A lysine, with a long flexible side chain and a charged tip, sits in a loop of the target, 8-oxo-dGTP diphosphatase from Alteromonadales. That loop and the neighbouring strands form the site approached here by a nanobody. No one has measured binding; every structure and outcome below comes from a computational model.

Target: MQQQTISIAIVRNHHEQFLISRRQAGQHLAGKWEFPGGKVENGETTENAMIRELKEEVGLTAIDYQLFDALDFQYDELHLSLHFYLVTTFAYDAVAQEGQVIKWVSGAELTEYDFPKANMSVIRRLL

Starting nanobody: EVQLVESGGGVVQPGGSLRLSCVASRIIVADSYMAWYRQTPGNQRDWLATIYIFDDLSYADSVKGRFTVSRDNAKNTVYLQMNSLRPEDTALYYCRDEWDNYWGQGTLVTVSS

Residues are numbered sequentially along each chain, not by an antibody scheme. Each mutant is made from and compared with the reference, the best design so far.

## Mutant 1

Does Y52→H strengthen or weaken the complex?

Prediction: It weakens it. In the reference, Y52 of the binder's CDR2 loop lies against the target's lysine K32 and hydrogen-bonds to its backbone. With histidine, the model cannot place the nanobody reliably. The shorter side chain may fail to reach that backbone.

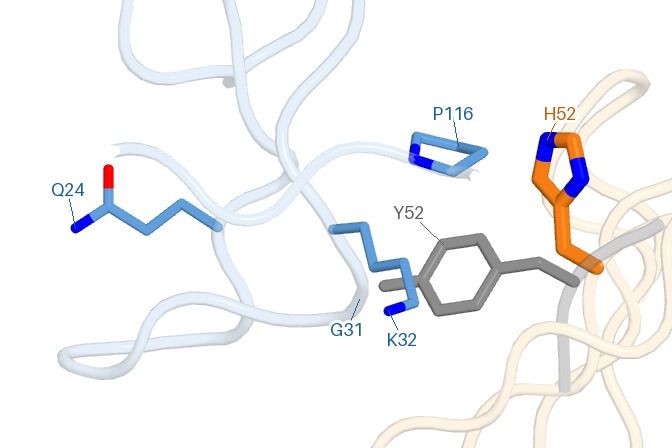
Y52→H near target residues Q24, G31, K32 and P116, with the old side chain gray, the new one orange and the target blue. Here and below, any dashes link polar atoms that lie close in one sampled model; the text counts only contacts that most of the models share.

## Mutant 2

Would L57→E make this binder worse or better?

Prediction: Neither, so the reference stays. Leucine and glutamate at this CDR2 position both only graze the target's K32, and the added charge forms no salt bridge.

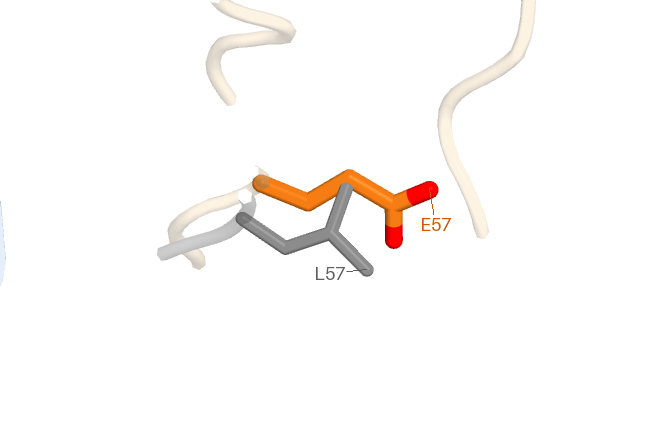
L57→E, with no target residue near enough to be drawn.

## Mutant 3

Up, down or flat: binding after Y52→R with D100→N?

Prediction: Sharply down. The substitutions remove the tyrosine that grips the target's K32 and the CDR3 charge that pairs with the target's K39. No dependable binding arrangement emerges, and this mutant cannot divide the blame between them.

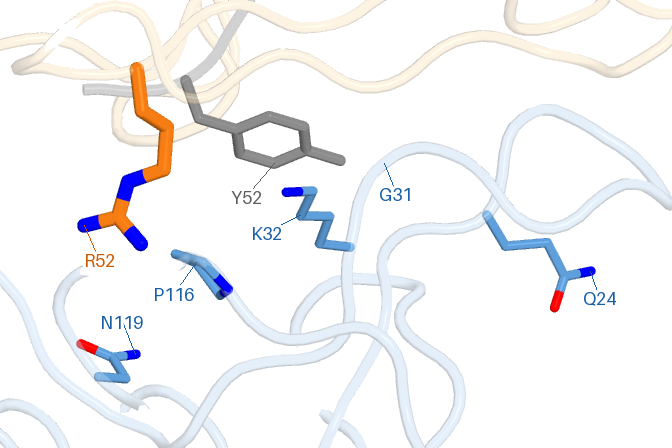
Y52→R near target residues Q24, G31, K32, P116 and N119.

## Mutant 4

Is binding increased, decreased or unchanged by D31→L?

Prediction: Greatly increased, making this the new reference. In CDR1, D31 touches the target's Q4 and L78 and forms a salt bridge with K39. Leucine gives up the bridge, packs against Y75 and L78, and hydrogen-bonds to Q4 through its own backbone. These largely nonpolar surroundings probably suit leucine better than a carboxylate, which is costly to shield from water.

Contacts shift elsewhere too. The binder's framework residues Y37 and Q44 reach target A25 and G26, while its W47 leaves Q24. Its D56 trades packing on target K32 and P116 for a salt bridge with K32.

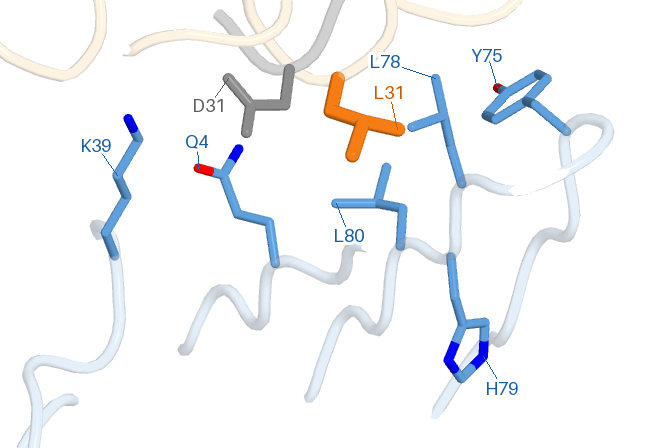
D31→L near target residues Q4, K39, Y75, L78 and L80.

## Mutant 5

Does the Y52→F mutant bind less well than the reference?

Prediction: Yes, much less well. Phenylalanine still rests on the target's P116 but loses both the hydrogen bond and the packing with K32. Only a hydroxyl has been removed, which suggests that this group holds the ring against the target's loop.

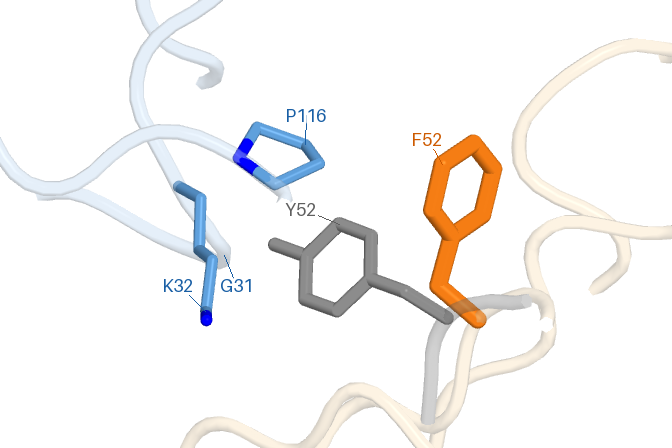
Y52→F near target residues G31, K32 and P116.

## Mutant 6

Does F54→L strengthen or weaken the complex?

Prediction: It strengthens it, and L54 is carried forward. In CDR2, F54 lies against the target's F73, Y75 and A118. Leucine keeps F73 and A118, and a hydrogen bond from its backbone replaces the packing on Y75. The smaller hydrophobic side chain may let the loop settle more comfortably.

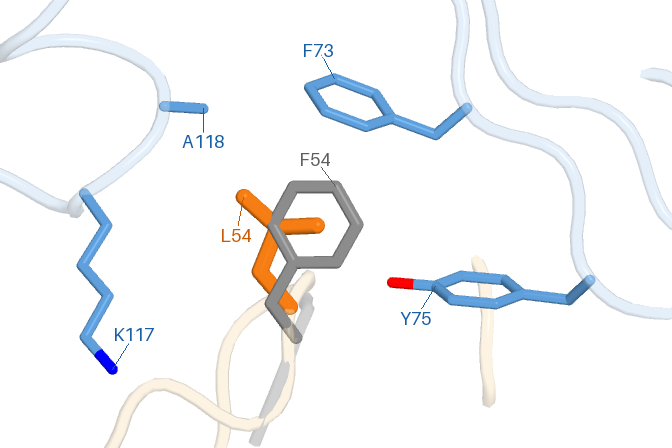
F54→L near target residues F73, Y75, K117 and A118.

## Mutant 7

Would L31→Y with L54→F make this binder worse or better?

Prediction: Worse, so both leucines stay. Y31 gains packing on the target's H79 and L80 and a hydrogen bond to the H79 backbone, but loses the contact with Y75 and the bond to Q4. F54 lacks the leucine's backbone bond to Y75. Since restoring F54 undoes the previous gain, tyrosine need not be the cause.

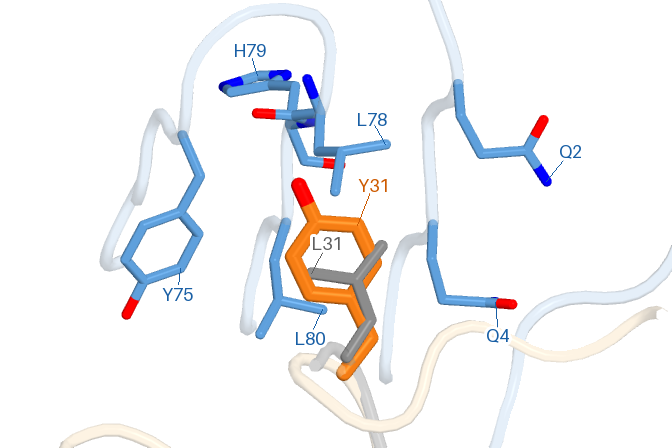
L31→Y near target residues Q4, Y75, L78, H79 and L80.

## Mutant 8

Up, down or flat: binding after D100→Q?

Prediction: Flat, and the reference stands. Glutamine still touches the target's K39 but cannot form the salt bridge, and the binder's W99 also slips off K39. This particular charge pair appears to contribute little.

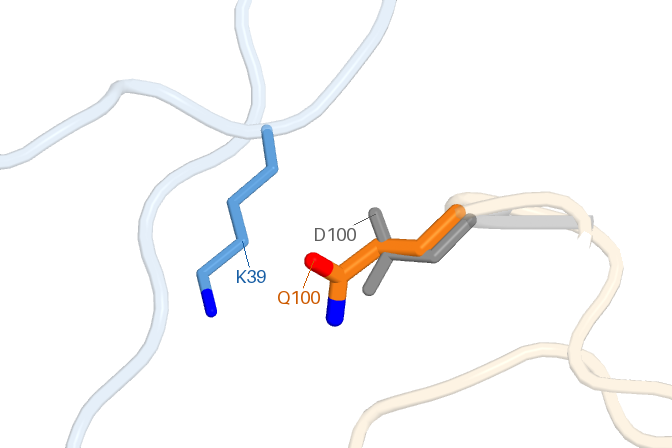
D100→Q beside target residue K39.

## Mutant 9

Is binding increased, decreased or unchanged by T50→R with Y52→I?

Prediction: Greatly decreased. In the reference, CDR2's T50 only brushes the target's G31, while Y52 engages K32 and P116. The mutant has no trustworthy modelled position on the target. Losing the tyrosine could be enough, so the arginine's effect remains unknown.

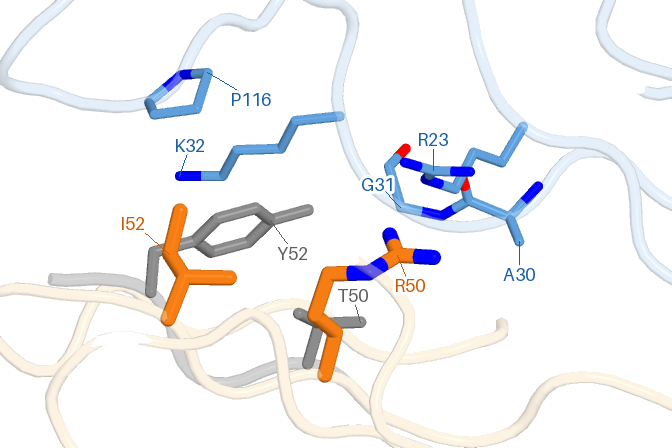
Y52→I and T50→R near target residues R23, A30, G31, K32 and P116.

## Mutant 10

Does the D56→E mutant bind less well than the reference?

Prediction: No, about as well, so D56 stays. Both CDR2 acids form a salt bridge with the target's K32, lie against K117 and hydrogen-bond to its backbone. The longer glutamate adds packing on K32 and P116, while the binder's L54 shifts from A118 to Y75. The site seems to accept either length.

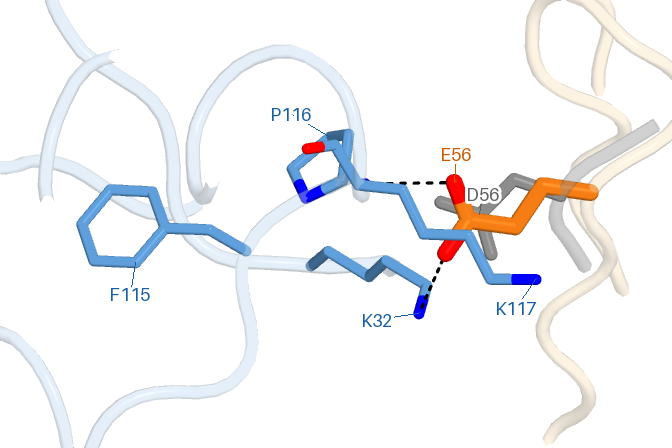
D56→E near target residues K32, F115, P116 and K117.

## Mutant 11

Does I53→F with D100→A strengthen or weaken the complex?

Prediction: It strengthens it, and both substitutions enter the reference. In CDR2, I53 touches the target's F73 and L80, whereas phenylalanine leaves F73 and spans I6, L80 and L82. A100 gives up K39 and has no lasting target contact. The binder's L31 picks up Q3 but loses Y75 and its bond to Q4.

Fuller coverage of the hydrophobic strands is a plausible reason for the gain, although neither substitution is tested alone.

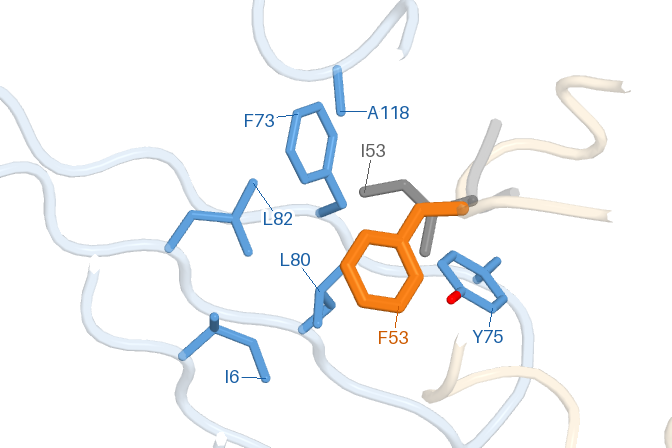
I53→F near target residues I6, F73, L80 and L82.

## Mutant 12

Would D56→N make this binder worse or better?

Prediction: Much worse. Asparagine is nearly the same shape as aspartate and keeps the packing and hydrogen bond with the target's K117, but the salt bridge to K32 disappears. Since glutamate is tolerated, negative charge looks like the essential feature.

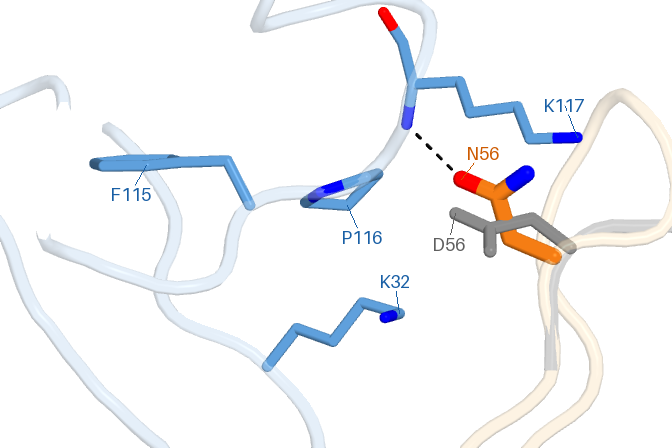
D56→N near target residues K32, F115, P116 and K117.

## Mutant 13

Up, down or flat: binding after W99→D?

Prediction: Down. In CDR3, W99 lies against the target's I6 and K39. Aspartate still touches K39 and gains a salt bridge with R23, but leaves I6. The binder also loses its D97 bridge to K39 and its L31 contact with Q3. The new charge pair apparently cannot make up for these losses.

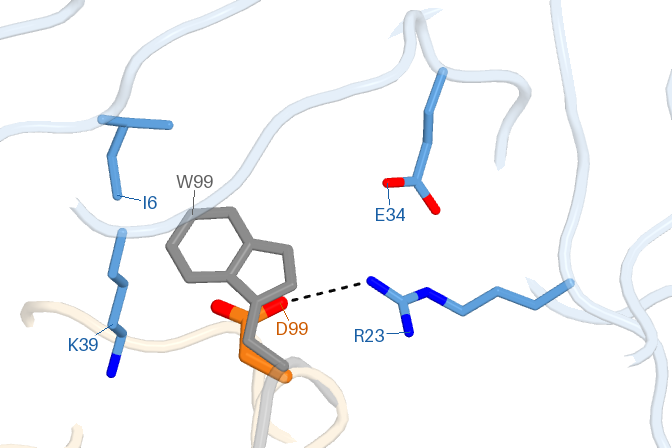
W99→D near target residues I6, R23, E34 and K39.

## Mutant 14

Is binding increased, decreased or unchanged by L57→D with S58→W?

Prediction: Decreased. Position 57 barely reaches the target's K32 before or after. Next to it in CDR2, tryptophan extends the serine's contact with K32 to G31 and D114, and the binder's L54 gains Y75. These added contacts do not explain the decline, and neither substitution can be singled out.

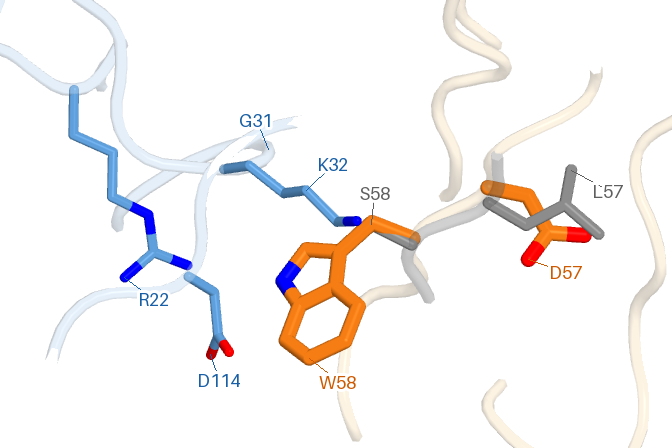
S58→W and L57→D near target residues R22, G31, K32 and D114.

## Mutant 15

Does the mutant with E98→Q and W99→N bind less well than the reference?

Prediction: Yes, much less well. Q98 preserves the glutamate's packing and backbone hydrogen bond with the target's R23. N99 loses I6 and only skims R23 and K39, and the binder's Y37 leaves A25. The missing tryptophan is a likely contributor, but the lost charge at 98 may matter too.

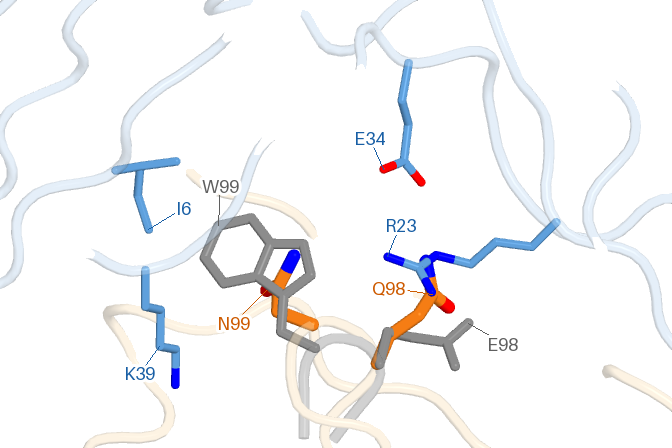
W99→N and E98→Q near target residues I6, R23, E34 and K39.

## Mutant 16

Does Y52→W strengthen or weaken the complex?

Prediction: It weakens it greatly. Like phenylalanine, tryptophan keeps the target's P116 but loses K32. The binder's Y33 now bonds to the K32 backbone, L31 regains its bond to Q4 and F53 reaches F73, while L54 leaves A118. These rearrangements apparently cannot replace the tyrosine's hold.

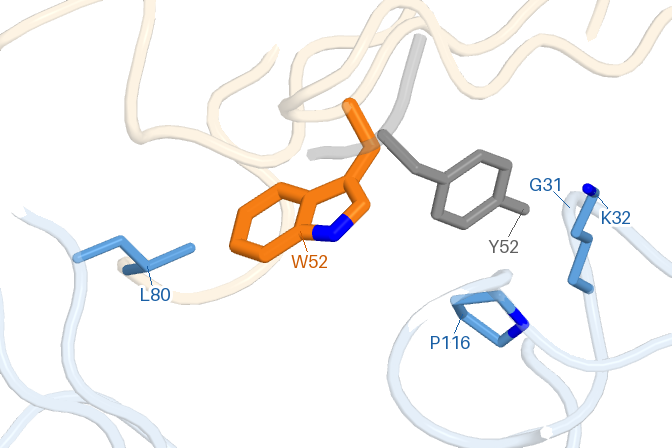
Y52→W near target residues G31, K32, L80 and P116.

## The resulting design

The best design overall is mutant 11, which carries D31→L, I53→F, F54→L and D100→A. Its interface is modelled with confidence, and it is predicted to bind far better than the starting nanobody.

Final nanobody: EVQLVESGGGVVQPGGSLRLSCVASRIIVALSYMAWYRQTPGNQRDWLATIYFLDDLSYADSVKGRFTVSRDNAKNTVYLQMNSLRPEDTALYYCRDEWANYWGQGTLVTVSS

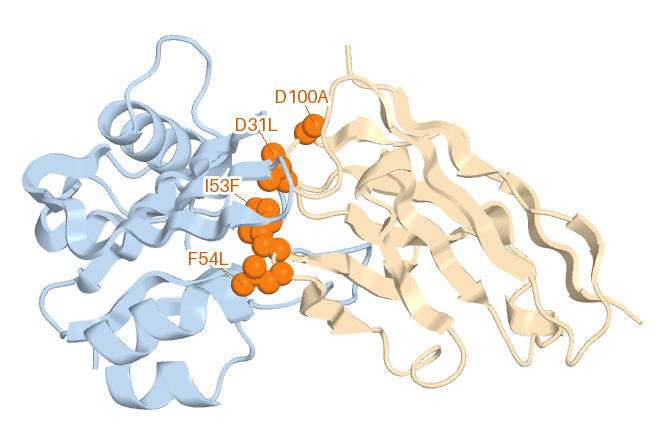
The whole final complex, with the target pale blue, the binder pale orange and the side chains that differ from the start as orange spheres.

## What does this target want from a binder?

The predictions favor a close hold on the target's K32, with binder Y52 bonding to its backbone and an acid at position 56 pairing with its charge. Every mutant lacking that tyrosine fares worse, even with another aromatic ring, and a neutral amide at 56 is a poor substitute.

Along the target's strands, they favor hydrophobic side chains on the binder: leucine at 31 against L78 and L80, leucine at 54 between F73 and the helix residue A118, and tryptophan at 99 over I6 and K39. Phenylalanine at 53 fits over I6, L80 and L82, though its benefit is seen only together with A100.

Positions 57 and 100 appear more forgiving. The predictions argue against aspartate at 31 or 99, even though each forms a salt bridge, and against assuming that a larger side chain with more contacts will bind better.